A histidine lay at the heart of this site, one of three clustered on a single helix of the target, a trafficking protein particle complex subunit from flowering plants (Mesangiospermae). Against it sat a three-helix minibinder of 64 residues.

Target sequence: MIVCVAVVGHQNNPLYLQSFTEADDALKLHHIVHCSLDVIDERVNNPKRSAPTLNETFLGLLYPTENYKVYGYLTNTKVKFIMVTTDLDVKDADARNFFRKFHAAYVDAVSNPFHVPGKKIASRSFGSRVSTIVKSFGAGTTV

Starting binder: SNSMSKAERERLIAELARKVAPFMKGWYDEEIVRDFYEIFKEELSPETFAKLIKKIEEVMRELN

The two are predicted to dock like this:
């Protein structure tokens, strides 16, 4: 089950963050998201990873915790997507499929001429679309 | 359960504040700071949000 998703700008400023758990767990999930930014920055700036990279990159598992797996995705504009799940047997294909859908929702939201680039995503249709993607996670891909 | 002790909550608040305060110091736009606080406000209990904001401000003063 996906428990948290985030969109983070290139200055590590959150543009969207939604947890799908009780309020007390939200603090823990926000902490996990912000810790994940350090992992992403290390992978992007690591000299050992200076080989040619795609403009859009599935980063895979950023790190496991006792109760969560954290996955990352980097767009060609250096916007970061983060997904936190309690499902410990998630396949890379399922995570890639999630980020493909999430990225499409993001592109639609920021293509709106009333959206201010680099600012919080306030679109209600984005929020609804994200909830649908999150709720469908794993249901159609495990069969 | 998902319920944490008062001490554990205070520790997480302090850790989160220390994680975000350096980034906030580098943000050039007051609206970016406001958007960040609005995200926490929507997601956290009023008590936790108030404690977090207070701790962030304390950390920001120490970084100056």
């Amino acid at each position: 089950m996906i428990v948290c998703v985030a969109v983070v700008g290139h200055q590590n400023n959150p543009l969207y963050l939604q947890s799908f758990t009780e309020a007390d767990d939200a603090l823990k999930l926000h902490h996990i998201v912000h810790c994940s930014l350090d992992v992403i920055d290390e992978r992007v700036n690591n000299p050992k990873r200076s080989a040619p990279t795609l403009n859009e990159t599935f980063l895979g598992l950023l790190y496991p915790t006792e109760n969560y797996k954290v996955y990352g995705y980097l767009t060609n504009t250096k916007v970061k997507f983060i997904m936190v799940t309690t499902d410990l047997d998630v396949k890379d294909a399922d995570a890639r499929n999630f980020f493909r859908k999430f990225h499409a929702a993001y592109v639609d939201a920021v293509s709106n001429p009333f959206h201010v680039p680099g600012k919080k995503i306030a679109s209600r249709s984005f929020g609804s679309r994200v909830s649908t993607i999150v709720k469908s996670f794993g249901a159609g891909t495990t069969v | 359960s998902n319920s944490m002790s008062k001490a554990e909550r205070e520790r997480l608040i302090a850790e989160l504040a220390r994680k975000v305060a350096p980034f906030m110091k580098g943000w050039y736009d007051e609206e970016i700071v406001r958007d960040f606080y609005e995200i926490f406000k929507e997601e956290l209990s009023p008590e936790t949000f108030a404690k977090l904001i207070k701790k962030i401000e304390e950390v920001m003063r120490e970084l100056n």

All structures and binding outcomes were computed, not measured. The binder's first helix ran along the target's L27, H30, H31 and H34, while the following loop and second helix reached target loop residues Q11 to P14, K119 and K120. Each binder mutant was built on, and compared with, the best design so far.

Given N2->D, the binder was predicted to bind about as before. This loop position near the chain's start grazed target D24 as asparagine and target D25 as aspartate, so it had little stake in the interface.

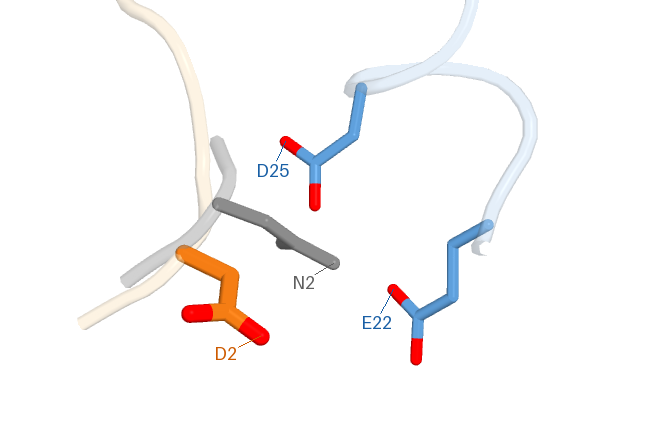
N2->D near target E22 and D25, with the old side chain gray, the new one orange and target residues blue. Throughout, dashed lines are the polar contacts of just the one model drawn; the text goes by what most predictions agree on, which may be fewer bonds.

According to the model, S3->P likely had no real effect on binding. The loop serine had only brushed target D24, and proline made no lasting contact.

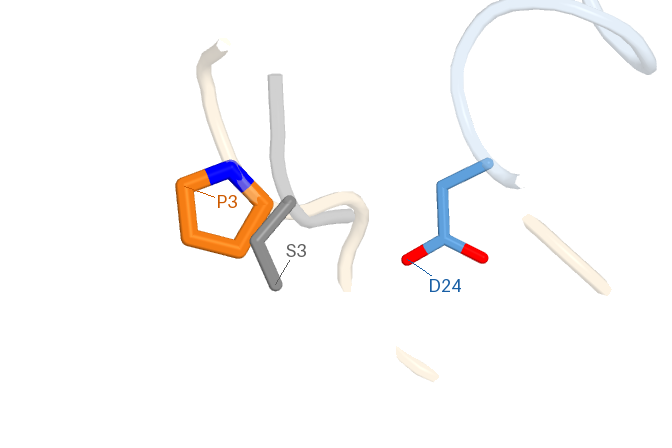
S3->P near target D24.

With L16->R/F23->Y applied, predicted binding was greatly reduced. In the first helix, L16 had nestled against target H30, H31 and H34, and F23 against target N12. The mutant could not be placed reliably. A long, charged arginine may have suited the histidine cluster poorly, but neither replacement was tested alone.

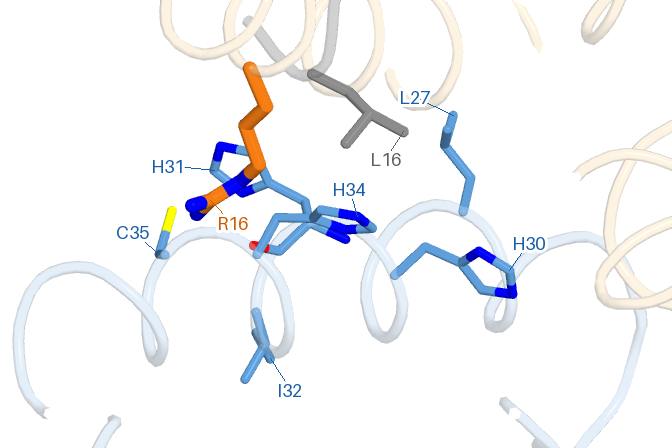
L16->R laid onto the earlier design's pose, with target L27, H30, H31, I32, H34 and C35.

The model suggested that L12->F/D29->S left affinity about where it was. In the first helix, phenylalanine kept leucine's contacts with target L27 and K28, but not H31. The loop serine gave up a salt bridge to target K119, while binder D35 formed one, perhaps compensating.

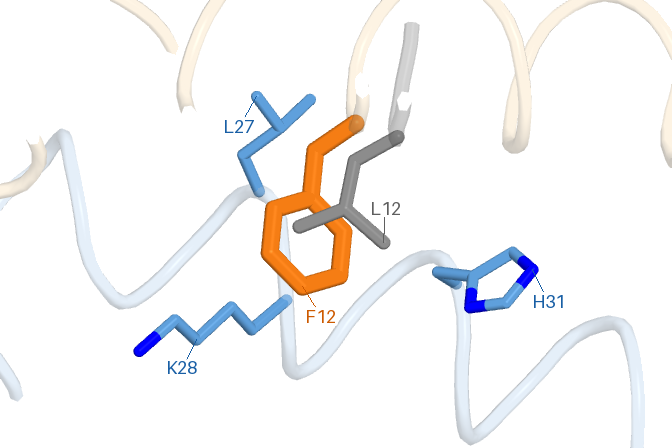
L12->F beside target L27, K28 and H31.

R9->K/I32->T was computed to be neutral for binding. Lysine preserved the first helix's positive charge and salt bridge to target D24. In the second helix, threonine still rested on target N13 and traded packing against target K119 for a hydrogen bond.

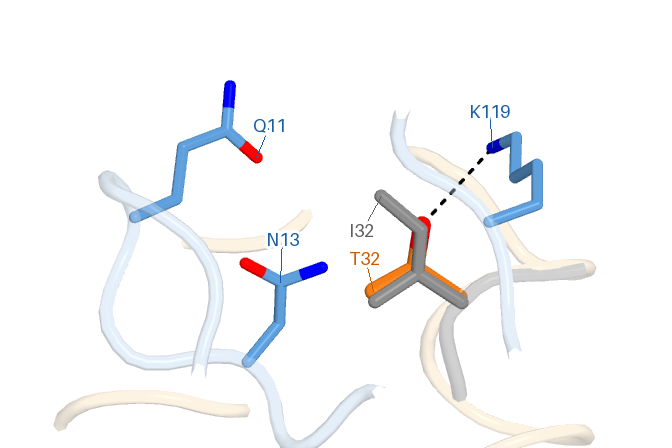
I32->T beside target Q11, N13 and K119.

The prediction for E43->V read as a probable loss in affinity. From the second helix, glutamate had hydrogen-bonded to target strand residues Q18 and S19, including the latter's backbone. Valine, whose side chain cannot form such bonds, simply leaned on target A26 and H30. Losing that polar anchor plausibly explained the decline.

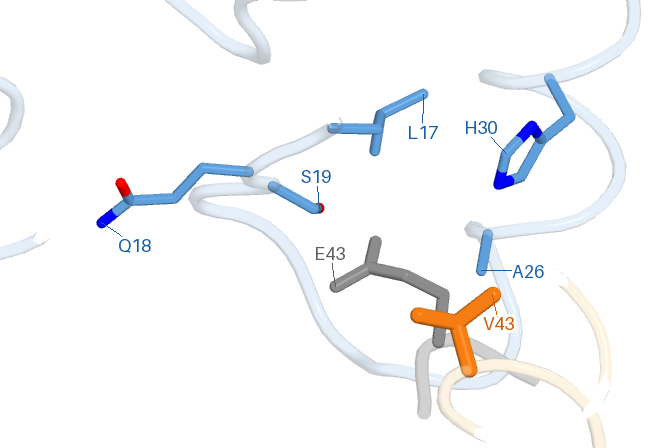
E43->V among target L17, Q18, S19, A26 and H30.

Given D35->N/E38->Q, the binder was expected to bind much the same. Neutralizing these second-helix acids removed a hydrogen bond to the backbone of target K120 and a salt bridge to its side chain, although asparagine still touched it. Those bonds seemed dispensable here, and the starting binder remained the best design so far.

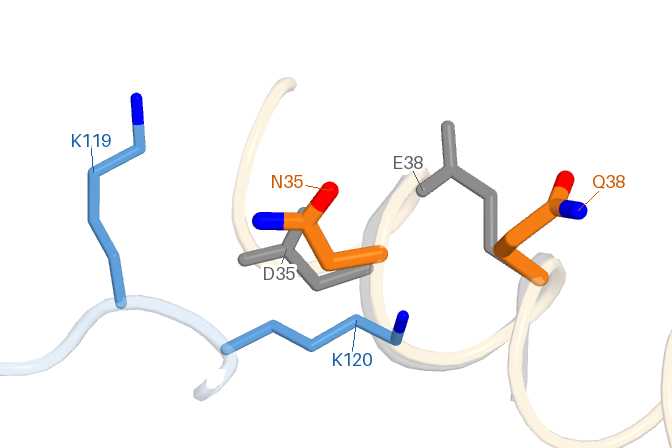
D35->N/E38->Q beside target K119 and K120.

By the model's account, S3->M/F23->M likely enhanced binding, and both replacements were carried forward. Binder M3 found no stable partner, while M23 lay against target N12 as phenylalanine had. Binder F36 took over from F40 against target H34, and binder W27 lost touch with target P14. Flexible methionine may have let the interface settle differently, but the contacts did not show which replacement helped.

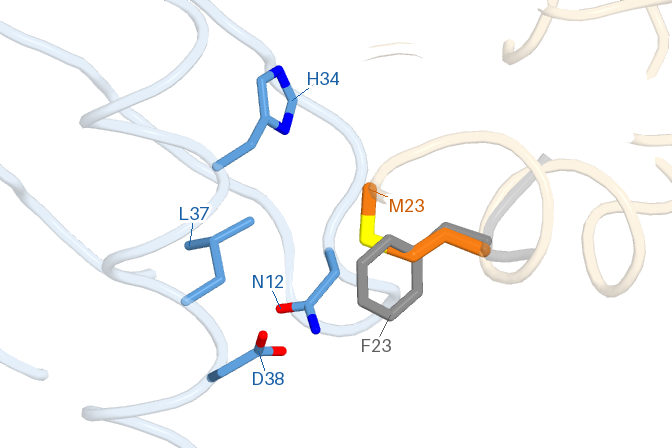
F23->M with target N12, H34, L37 and D38.

With E15->S/K19->S in the first helix, modelled binding was reduced. Serine at position 15 kept the hydrogen bond to target H31. Lysine at position 19 had stretched across target H34 and C35 and paired with target D38, whereas serine scarcely reached H34. The lost length and charge offered the likelier explanation, though the two replacements were not separated.

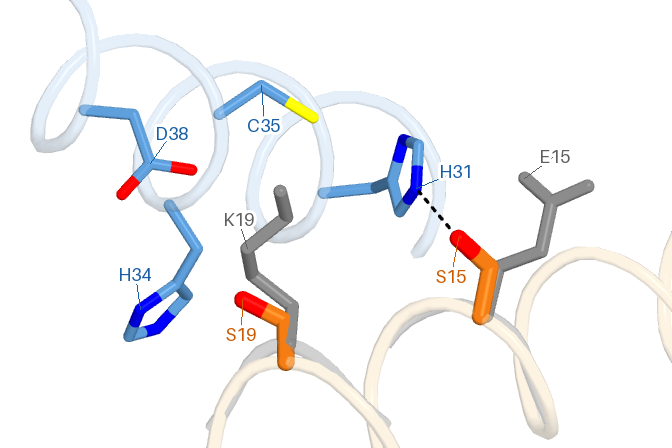
E15->S/K19->S facing target H31, H34, C35 and D38.

The model suggested that L16->Y left affinity lower than before. Tyrosine kept all three target histidines as neighbours, added target L27 and hydrogen-bonded to target H34. However, binder I13 lost its contact with target L27, and binder E15 its hydrogen bond to target H31. The bulky ring may have made its contacts at their expense.

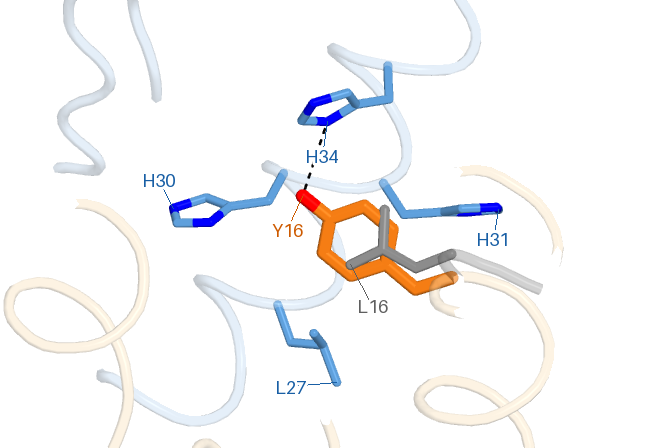
L16->Y among target L27, H30, H31 and H34.

A7->E/L12->E was predicted to be strongly unfavorable for binding. In the first helix, A7 had made no persistent contact, but L12 had fitted against target L27, K28 and H31. No trustworthy arrangement emerged for the mutant. Burying a carboxylate in leucine's place would be costly, which was a plausible cause, although position 7 could not be excluded.

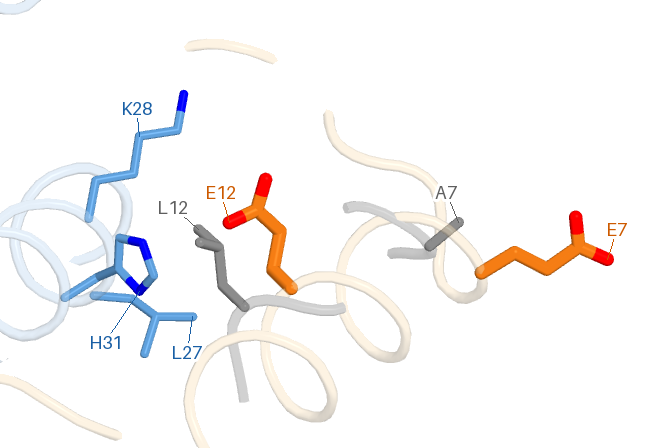
A7->E/L12->E with target L27, K28 and H31.

For I32->M/F40->E, the computed verdict was a probable gain in affinity, and this second-helix pair joined the best design so far. Methionine stayed on target N13 and also reached target Q11. Glutamate hydrogen-bonded to target H30, which phenylalanine had only pressed against, and binder E43 gained a hydrogen bond to the same histidine. Longer reach, better polar pairing or both may have contributed.

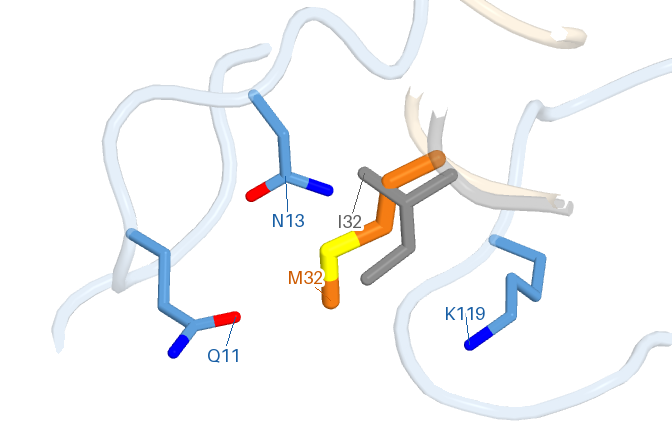
I32->M beside target Q11, N13 and K119.

Given R9->W, the binder was predicted to bind no differently, so arginine stayed. In this background it only skimmed target L27, and the large tryptophan ring did no more.

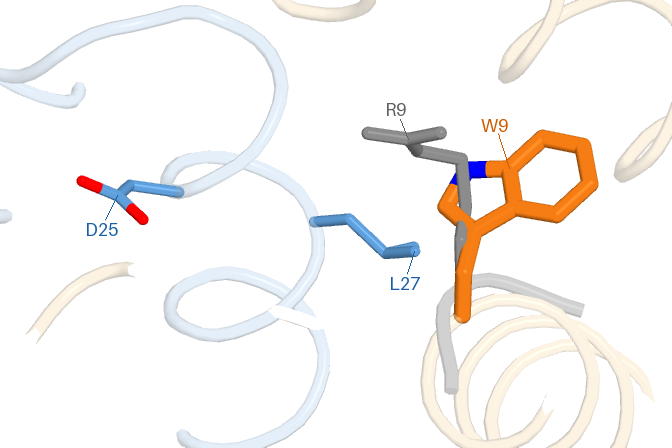
R9->W near target D25 and L27.

According to the model, L12->F/E38->V likely diminished binding sharply. Phenylalanine retained target L27 and H31 but lost K28, while valine gave up the salt bridge and most of the contact with target K120. Yet earlier mutants had tolerated both L12->F and the loss of that bridge, so the contacts left the size of the drop unexplained. Valine's poor fit in helices, or the changed background, may have mattered.

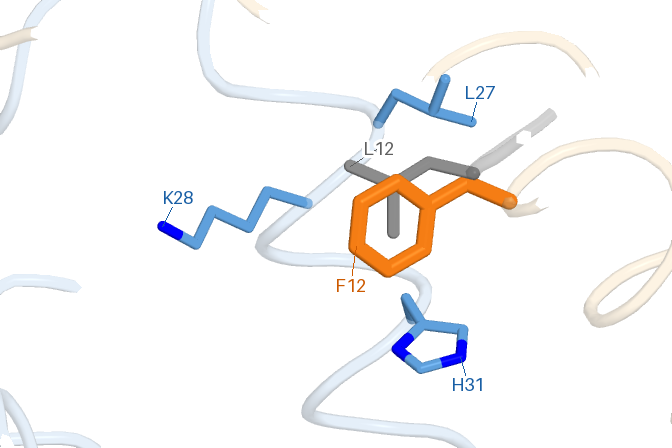
L12->F with target L27, K28 and H31.

With E15->D applied, predicted binding was maintained. The shorter acid lay against target H31 just as glutamate had, and the replacement was not kept.

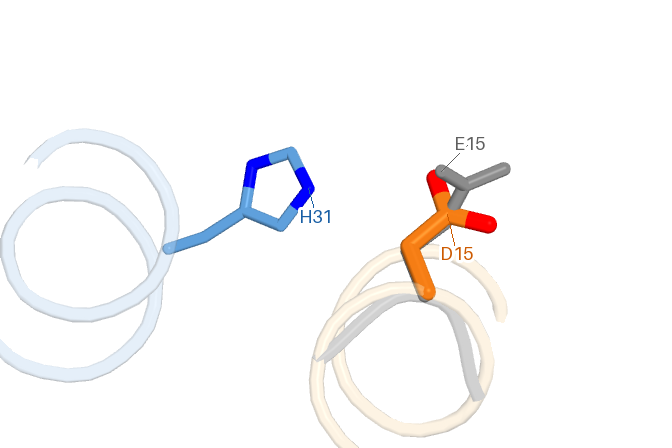
E15->D beside target H31.

The model suggested that L16->H raised affinity, and the mutant became the best design so far. Leucine had by then been touching only target H31 and H34. Histidine added target L27 and H30 and hydrogen-bonded to H31, while binder K19 gained contacts with target H31 and H34. Tyrosine had reached the same residues and fared worse, so the advantage probably came from a smaller ring with a better-placed polar group.

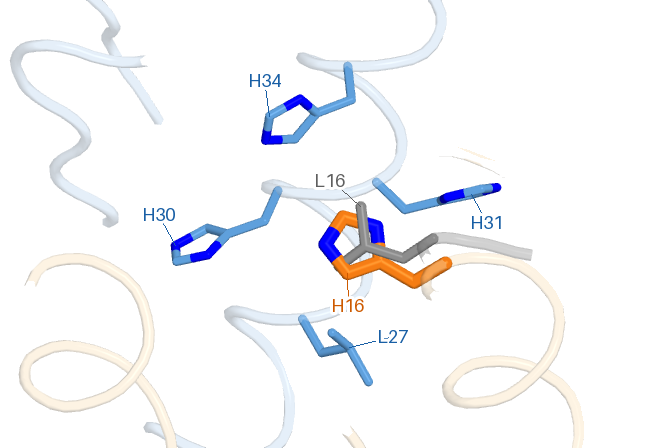
L16->H among target L27, H30, H31 and H34.

W27->Y/T48->G was computed to be highly unfavorable for binding and was not adopted. The loop tryptophan had covered target N12, N13 and P14 and hydrogen-bonded to the backbone of target Q11, while T48 in the third helix only brushed target D24 and L27. The mutant's placement was too uncertain to interpret. Tyrosine may have covered the target loop less well, glycine may have loosened the helix, or both.

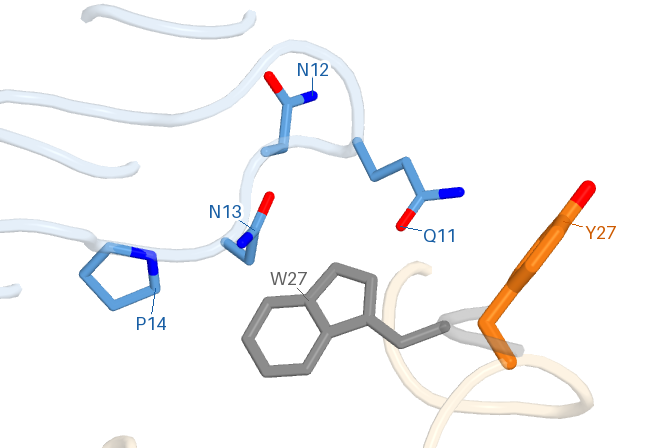
W27->Y with target Q11, N12, N13 and P14.

The best design overall carried S3->M/L16->H/F23->M/I32->M/F40->E. Its predicted binding ranked far above the start's, and its interface was modelled with confidence.

Final binder: SNMMSKAERERLIAEHARKVAPMMKGWYDEEMVRDFYEIEKEELSPETFAKLIKKIEEVMRELN

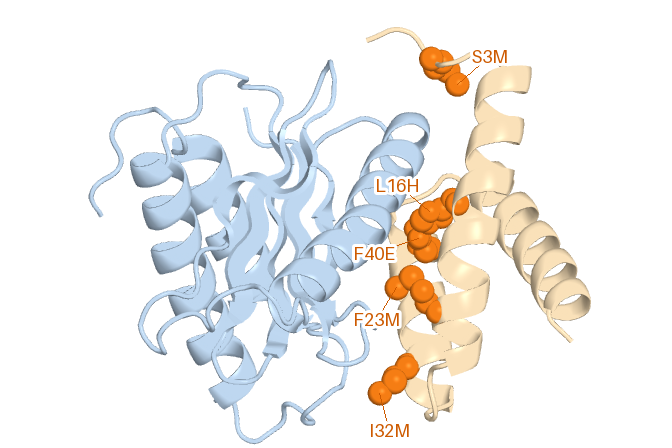
The whole final complex, with the target pale blue, the binder pale orange and side chains that differ from the start as orange spheres.

Along the target's histidine-bearing helix, the predictions favored a nonpolar side chain at binder position 12 against target L27, a compact hydrogen-bonding ring at 16 among the histidines, and a long, positive side chain at 19 reaching target D38. They also favored glutamate at binder position 43, bonded to target Q18, S19 and H30. Glutamate at binder position 40, methionines at 23 and 32, and tryptophan at 27 over the target's Q11 to P14 loop completed the preferred surface, although these, like positions 12 and 19, were judged only through paired replacements.

The predictions argued against tyrosine at binder position 16 and valine at 43. Less certainly, they disfavored arginine at 16, an acid at 12, a short side chain at 19, a smaller ring at 27, and poor helix formers at 38 and 48. Binder positions 2, 9 and 15 appeared more tolerant, each accepting a single replacement with little predicted effect.